# Shaping a minibinder for a Bacteroidota aspartate kinase

This site on a Bacteroidota aspartate kinase poses a mixed chemical problem. An exposed strand offers backbone hydrogen bonds, while nearby helices present aromatic rings among charged side chains. A binder has to cover the oily surfaces without stranding the polar groups between them.

Our binder has 64 residues, with a short strand, a loop and two helices. All structures and effects described here come from computation, not experiment.

Target sequence: MITIPQAVETIIKEQPFISEALAEGLINVSALARKIKPDIEKILMKEIKHGAIVMALNRLNPQVEISLNRGIDKMISMLGDIIVRSDLSDYTYKNSDTLIQCHSKVFEMIAPHQDTFYTLVRGVHESNLVISSLHTNLVDEYFTHEVLHLKKENLSAITLKLHESNTQVPGFYYYILKAIAWEGINIAEVISTSYEFTVLVNDEDVDRAFSVLNKLRKKK

Starting binder: GFSLRLDNPSDDPEEYFDFLSDLLREAIATRDDPNQSPEARQDSQNMIEILLAVLPRVYYRITQ

Computed backbone of the complex, before any changes:
């Protein structure tokens, strides 16, 4: 016979994003209890009180902190300029000992063109390079011997200038990305530095993505 | 800094959900690894927030 806590644990643990979102304090526990109540009652084959489900959820994560704070409104009011750049290509290369040299050659060639969008981010196994499509011939030429995992074209970048403390506010990235994702806009990539946050979307979606972000700034 | 690729050419929403879920597990593992630099752990926390914003919409498509 399964107990209420066991039924709740089963449903929550089947969903890794729910388990982590609960642990991060991103979920209203009372709202989650209402959402899963039908599934709990189906498993237990009887009516279960809402409060029993809430208690079981709190037991799974007894030290859950609500990390959303009122600082998000302040951080949004402090967002700087929104910059849009279109006609970008995104390359994903396997990391190698020679990749840095290829990057240096391309960067050297584009340095006189101060308006050129160019980013390189090195991860553990791969590096991502985003560049204006005007200069993709340079990437194709200098990276010829590197292993290309993926290339995407017809992308636009929407860049938010950040206050240096924005990256440390709990829930900030969740709040921004939820607004874009829930409008049905596909996000190809996110690139973040200390002072800039960039979302790559298809060219056809950029107007809608900009509108969403601009509405967030105006909600003061 | 970091980059996080969120697109997947798969037409199968369950495969896409699994892909994003694996990214989430990887980010959680990095955030919780004390051998990672403070910057890498903070970047991973930021990636977790991004993935938690995107994953529910993909999950909803599977359950419809």
């Amino acid at each position: 016979m399964i107990t209420i806590p066991q039924a709740v644990e089963t449903i929550i643990k089947e969903q890794p994003f729910i388990s982590e979102a609960l642990a991060e304090g991103l979920i209203n526990v009372s709202a989650l209890a209402r959402k899963i109540k039908p599934d709990i009652e189906k498993i237990l084959m009887k009516e279960i009180k809402h409060g029993a489900i809430v208690m079981a959820l709190n037991r799974l994560n007894p030290q859950v902190e609500i990390s959303l704070n009122r600082g998000i409104d302040k951080m949004i009011s402090m967002l700087g300029d929104i910059i849009v750049r279109s006609d970008l290509s995104d390359y994903t290369y396997k990391n190698s000992d020679t990749l840095i040299q290829c990057h240096s050659k391309v960067f050297e060639m584009i340095a006189p063109h101060q308006d050129t969008f160019y980013t390189l981010v090195r991860g553990v196994h791969e590096s991502n390079l985003v560049i204006s499509s005007l200069h993709t011939n340079l990437v194709d030429e200098y990276f010829t011997h590197e292993v290309l995992h993926l290339k995407k074209e017809n992308l636009s970048a929407i860049t938010l200038k950040l206050h240096e403390s924005n990256t440390q506010v709990p829930g900030f990235y969740y709040y921004i990305l939820k607004a874009i994702a829930w409008e049905g806009i596909n996000i190809a990539e996110v690139i973040s530095t200390s002072y800039e946050f960039t979302v790559l979307v298809n060219d056809e979606d950029v107007d809608r993505a900009f509108s969403v972000l601009n509405k967030l700034r105006k909600k003061k | 800094g970091f980059s996080l690729r969120l697109d997947n050419p798969s037409d199968d929403p369950e495969e896409y959900f699994d892909f994003l879920s694996d990214l989430l597990r990887e980010a959680i593992a990095t955030r919780d690894d004390p051998n990672q630099s403070p910057e890498a752990r903070q970047d991973s926390q930021n990636m977790i927030e991004i993935l938690l914003a995107v994953l529910p919409r993909v999950y909803y498509r599977i359950t419809q």

At the start, binder residues 2 to 7 run along target residues 187 to 192, and the second helix lies across the target's F17, Y173, Y174 and W182. Each design adds mutations to the best design so far and is compared with it.

## Design 1: R5L/I48N

What happens with leucine in the strand and asparagine in the second helix?

Prediction: The pair is predicted to diminish binding. Binder R5 forms a salt bridge with target D90 and a hydrogen bond to T92. Leucine can make neither and rests against target E189, while the new asparagine only grazes target E20 and E24.

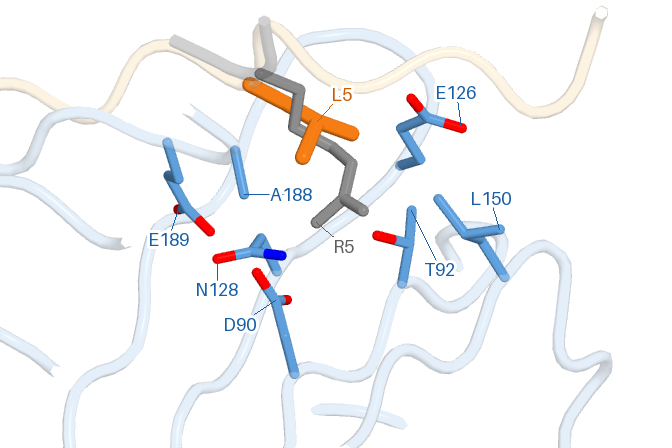
R5L, with the old side chain gray, the new one orange and target residues, including D90, T92 and E189, blue. Each close-up shows one of several predicted models, with close polar atoms joined by dashes; the text follows the consensus of the predictions, so the two can differ.

## Design 2: R5W/Y59F

How does tryptophan in the strand fare alongside phenylalanine in the second helix?

Prediction: Binding is expected to diminish sharply. No reliable bound structure emerges, so contacts cannot explain the result. Replacing arginine is chemically more drastic than removing a hydroxyl, but the effects are not separated.

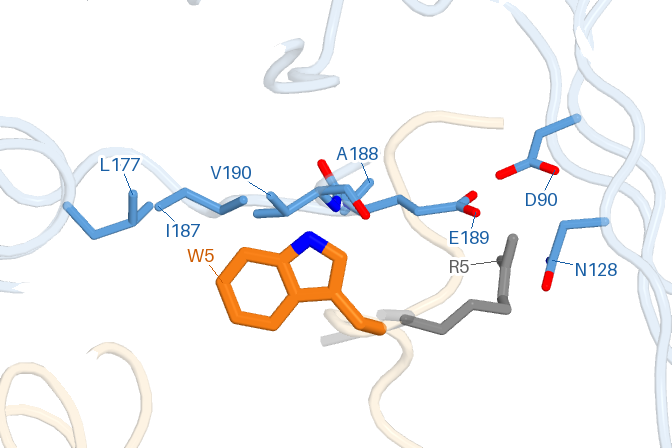
R5W overlaid on the earlier pose, near target D90, N128 and E189.

## Design 3: D7W/Y59T

What if the loop gains a ring and the second helix loses one?

Prediction: This trade diminishes predicted binding. Binder W7 spreads over target L150, K151 and K152, but the salt bridges to target K152 and D90 disappear. T59 also loses the contact that tyrosine makes with target F17.

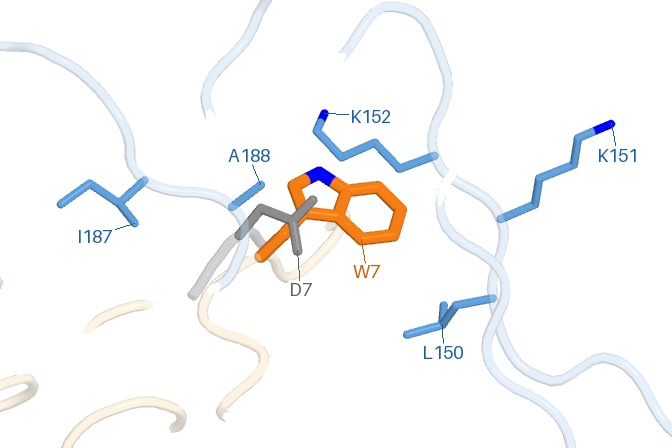
D7W beside target L150, K151 and K152.

## Design 4: D7W/Y59W

And with tryptophan at both positions?

Prediction: The combination is predicted to boost binding, and both mutations carry forward. W7 sits as in design 3, while W59 touches target F17 and reaches K35. The two designs differ only at position 59, so tryptophan outperforms threonine here, probably by covering more surface.

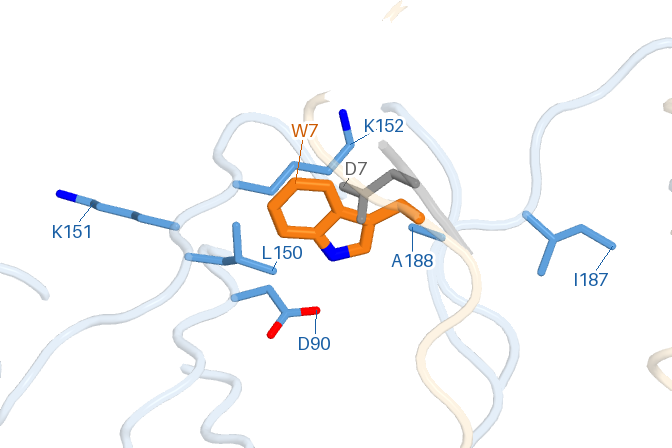
D7W with target D90, L150, K152 and A188.

## Design 5: R5Q/L52Y

What do glutamine in the strand and tyrosine in the second helix do?

Prediction: They greatly diminish modelled binding. Binder R5 now has only glancing contacts, and glutamine gains a hydrogen bond to target T92. However, Y52 touches target P16 in place of F17, and binder P9 leaves target L150. The lost packing may outweigh the new bond.

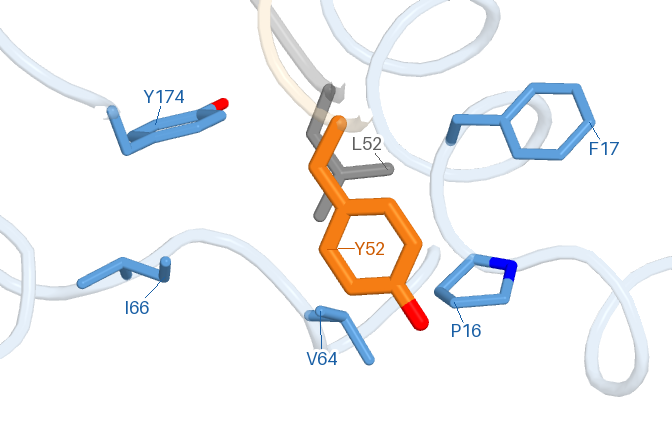
L52Y among target P16, F17 and Y174.

## Design 6: L6Y/N46R

How does the site respond to larger residues in the loop and second helix?

Prediction: Computed binding diminishes steeply, with no dependable placement of the binder. Beforehand, L6 lies against target I187, and N46 touches target Y173 and hydrogen-bonds to the T167 backbone. Either replacement might crowd its neighbours.

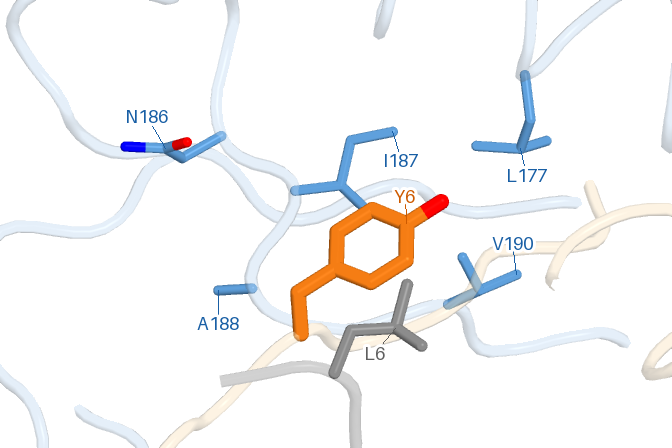
L6Y superimposed on the earlier pose, near target L177, I187 and V190.

## Design 7: E14D/R25E

What follows from shortening an acid and reversing a charge in the first helix?

Prediction: These mutations are predicted to diminish binding. Binder position 14 has no lasting contact either way. R25 brushes the target's E14, which a glutamate might repel. Farther off, binder Q42 loses its hold on target T167 and Q168.

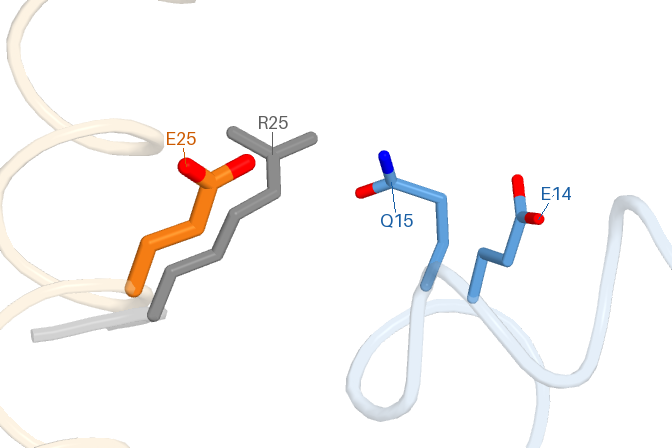
R25E near target E14 and Q15.

## Design 8: R5Y/L6M

What about two adjacent mutations where strand meets loop?

Prediction: Greatly diminished binding is expected, and the complex cannot be modelled with confidence. Binder L6 normally pairs its backbone with target A188. The new side chains may disturb that pairing, though no contacts are available to confirm it.

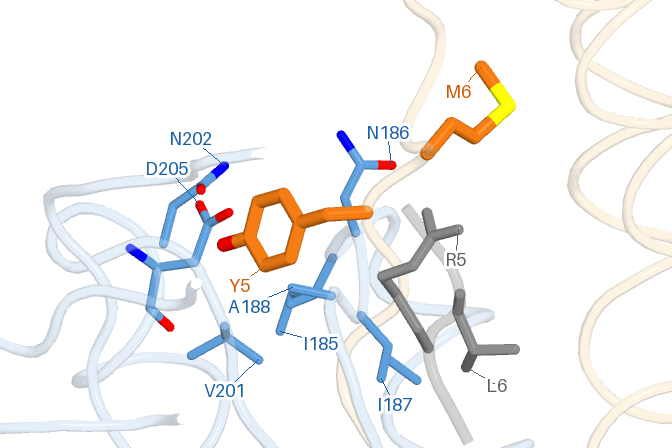
R5Y/L6M placed on the earlier pose, beside target N186, I187 and A188.

## Design 9: L4M/R57A

How do methionine in the strand and alanine in the second helix compare?

Prediction: Together they diminish predicted binding. M4 keeps the backbone bond to target V190, and A57 still touches target W182. Some contacts form elsewhere, but binder S3 and Q42 lose hydrogen bonds to target E189 and T167, suggesting an indirect cost.

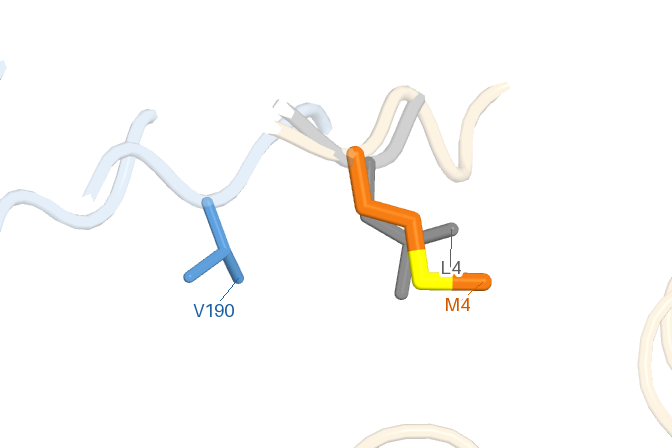
L4M next to target V190.

## Design 10: F17I/Y60P

What if each helix gives up an aromatic residue?

Prediction: Binding is predicted to diminish. The binder's F17 leans on the target's F17, a contact isoleucine does not maintain. Position 60 has no stable contact, but proline can distort a helix, which may explain why binder R57 leaves target W182.

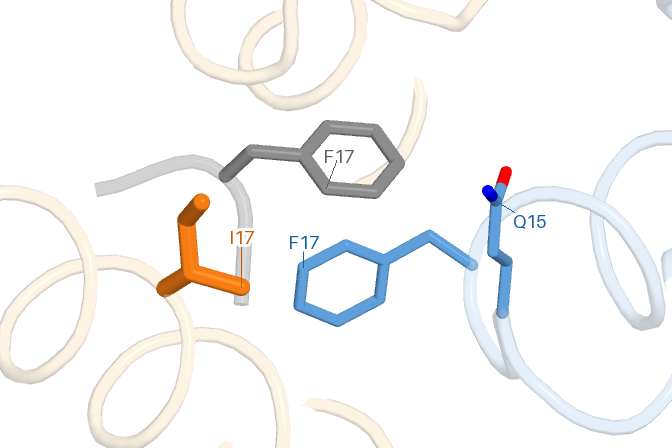
Binder F17I with target Q15 and F17.

## Design 11: F2V/S3I

How does the strand take two branched side chains?

Prediction: Expected binding is severely diminished, and no trustworthy pose remains. Binder F2 lies against target S192 and pairs with its backbone, while S3 hydrogen-bonds to target E189. Valine and isoleucine generally suit strands, but the missing ring or hydroxyl may matter more.

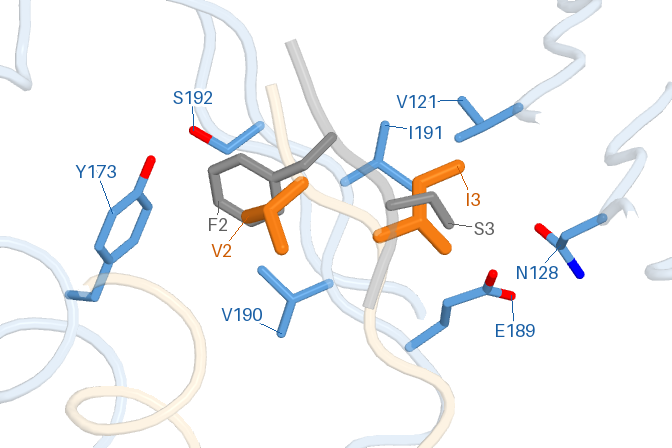
F2V/S3I overlaid on the earlier pose, near target V121, E189 and S192.

## Design 12: S21W/E49Y

What if each helix gains an aromatic residue?

Prediction: The pair is predicted to diminish binding greatly. Binder E49 hydrogen-bonds to the backbone of target G171 through Y174, at the start of a helix, where exposed NH groups suit a carboxylate. Tyrosine keeps some packing but loses those bonds, the likely main cost. W21 finds no steady partner.

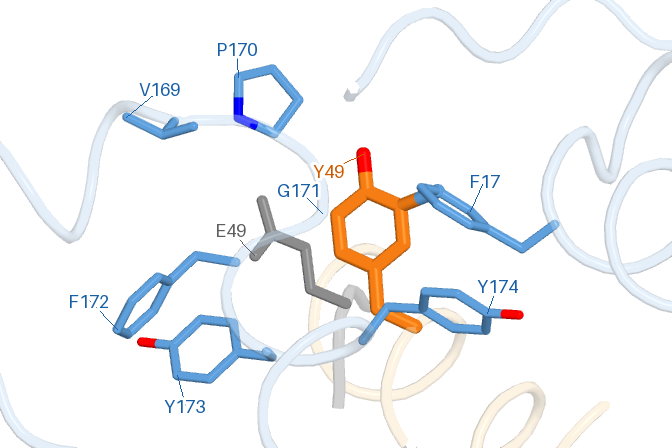
E49Y beside target G171, F172, Y173 and Y174.

## Design 13: W7K/R57W

What comes of lysine in the loop and another tryptophan in the second helix?

Prediction: Modelled binding diminishes by a wide margin. K7 gains a salt bridge to target D90 and a hydrogen bond to T92, and W57 touches target A181, W182 and G184. Binder P9 loses target L150, but the contacts do not explain so large a drop.

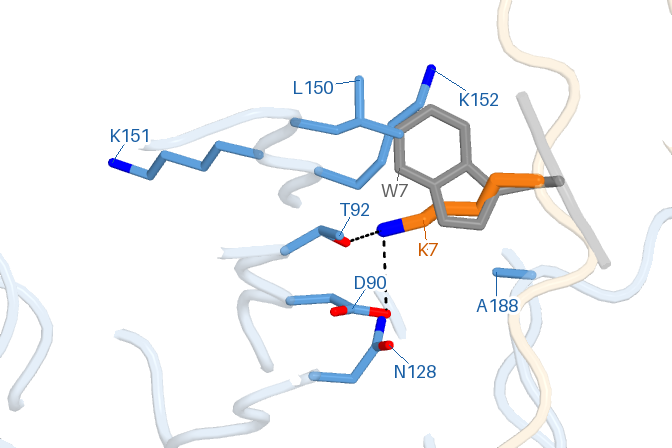
W7K among target D90, T92, L150 and K152.

## Design 14: W7E/R57A

How about glutamate and alanine at those same positions?

Prediction: This version is expected to diminish binding. E7 forms a salt bridge with target K152 but gives up tryptophan's packing against L150 and K151. R57A also appears in design 9, so it may share the blame.

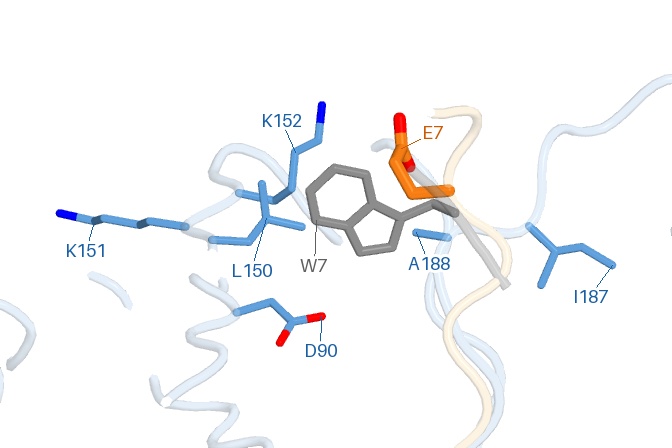
W7E near target L150, K151 and K152.

## Design 15: F17Y/P56E

What happens when both helices become more polar?

Prediction: A boost in binding is predicted, and both mutations carry forward. Binder Y17 keeps its contact with target F17 and adds a hydrogen bond to Q15. Where P56 only skims target F17, E56 packs against F17 and W182, hydrogen-bonds to Y174 and forms a salt bridge with K178. Either mutation could supply the gain.

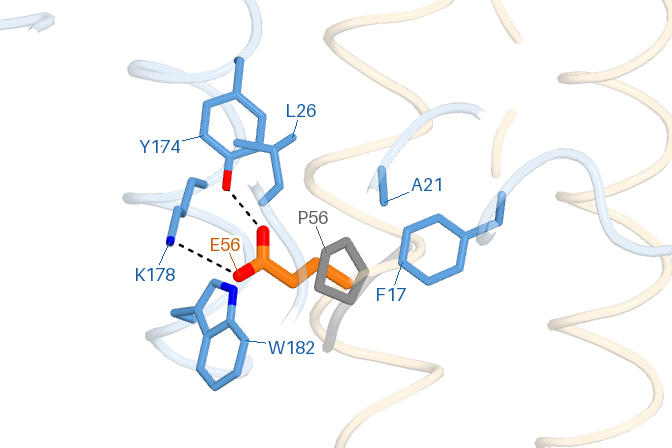
P56E among target F17, Y174, K178 and W182.

## Design 16: L24E/L52R

What if a leucine in each helix becomes charged?

Prediction: The change diminishes computed binding. Binder L24 covers target P16 and F17, while L52 nestles among target F17, E20, L26 and Y174. E24 loses contact and R52 makes only light ones, suggesting that this patch prefers nonpolar partners.

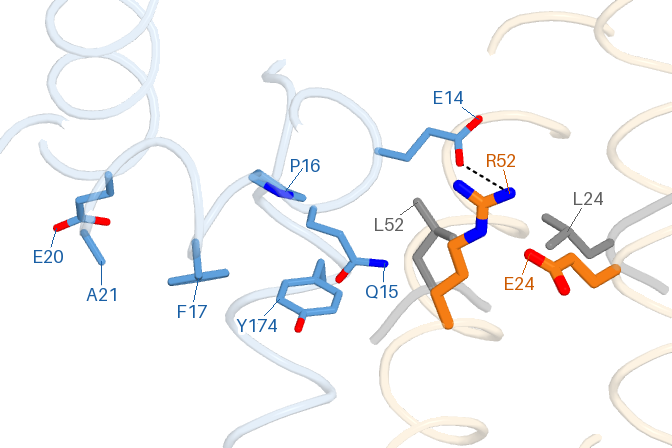
L24E/L52R around target P16, F17, E20 and Y174.

## Design 17: E56F/W59Q

What if the aromatic residue sits at 56 and the polar one at 59?

Prediction: Predicted binding is about unchanged, and the best design so far stays. F56 trades glutamate's polar bonds for new packing against target A21, L26 and I27. Q59 keeps target F17 but loses I18 and K35. The gains and losses may cancel.

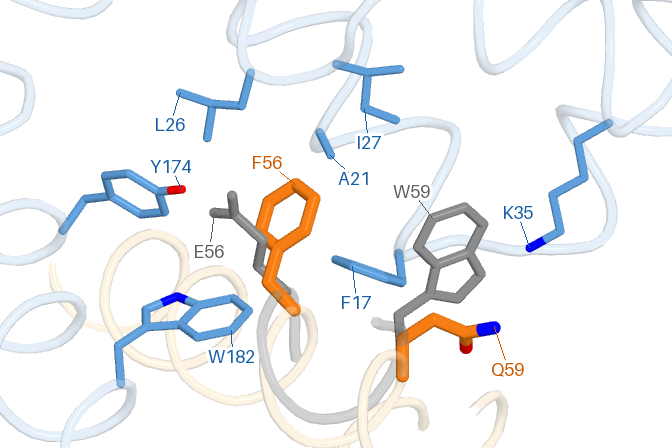
E56F/W59Q with target F17, A21, L26, I27 and K35.

## Design 18: W7D/A53G

How does restoring the loop's aspartate combine with glycine in the second helix?

Prediction: Binding is expected to hold roughly steady, and neither mutation is kept. D7 regains the salt bridge to target K152 while losing L150. G53 loosens alanine's contacts with target Y174, L177 and K178, but binder V54 and E56 pick up the latter two, perhaps compensating.

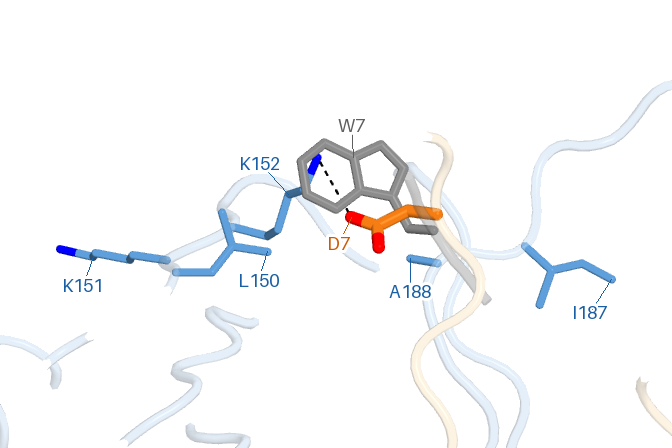
W7D beside target L150, K152 and A188.

## The resulting binder

The best overall is design 15, which carries D7W/F17Y/P56E/Y59W. It is predicted to bind far better than the start, with a confidently modelled interface.

Final sequence: GFSLRLWNPSDDPEEYYDFLSDLLREAIATRDDPNQSPEARQDSQNMIEILLAVLERVWYRITQ

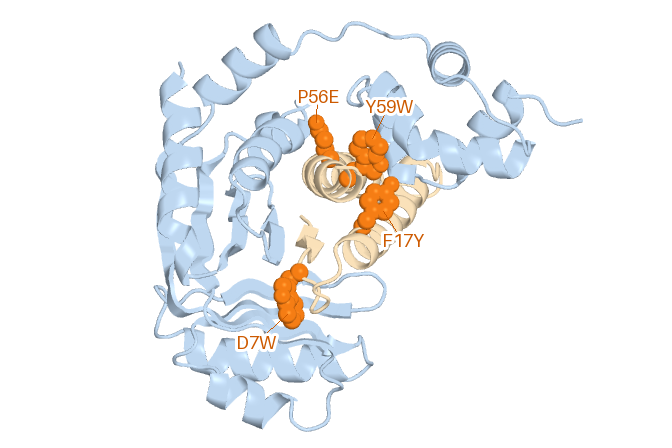
The final complex, with the target pale blue, the binder pale orange and side chains that differ from the start as orange spheres.

## What this target wants from a binder

The predictions favor backbone pairing from binder positions 2, 4, 6 and 7 to target S192, V190 and A188. Every design that alters positions 2 to 6 loses ground, so their starting side chains are the safest choice. Position 7 can work with either tryptophan or aspartate, depending on the accompanying mutations.

In the helices, they favor glutamate at 49 to cap the backbone of target G171 through Y174, supported by binder Q42, N46 and I50. Around target F17, they favor leucines at 24 and 52 and aromatic residues at 17 and 59. Glutamate at 56 suits target Y174 and K178, although phenylalanine there with glutamine at 59 does about as well.

The predictions argue against charges at 24 and 52, tyrosine at 49 or 52, proline at 60, and replacing R25 or R57. Because the mutations come in pairs, most of these preferences are inferences. Extra contacts alone are a poor guide: the favored designs add them while preserving the strand pairing, the helix cap and the nonpolar cover over target F17.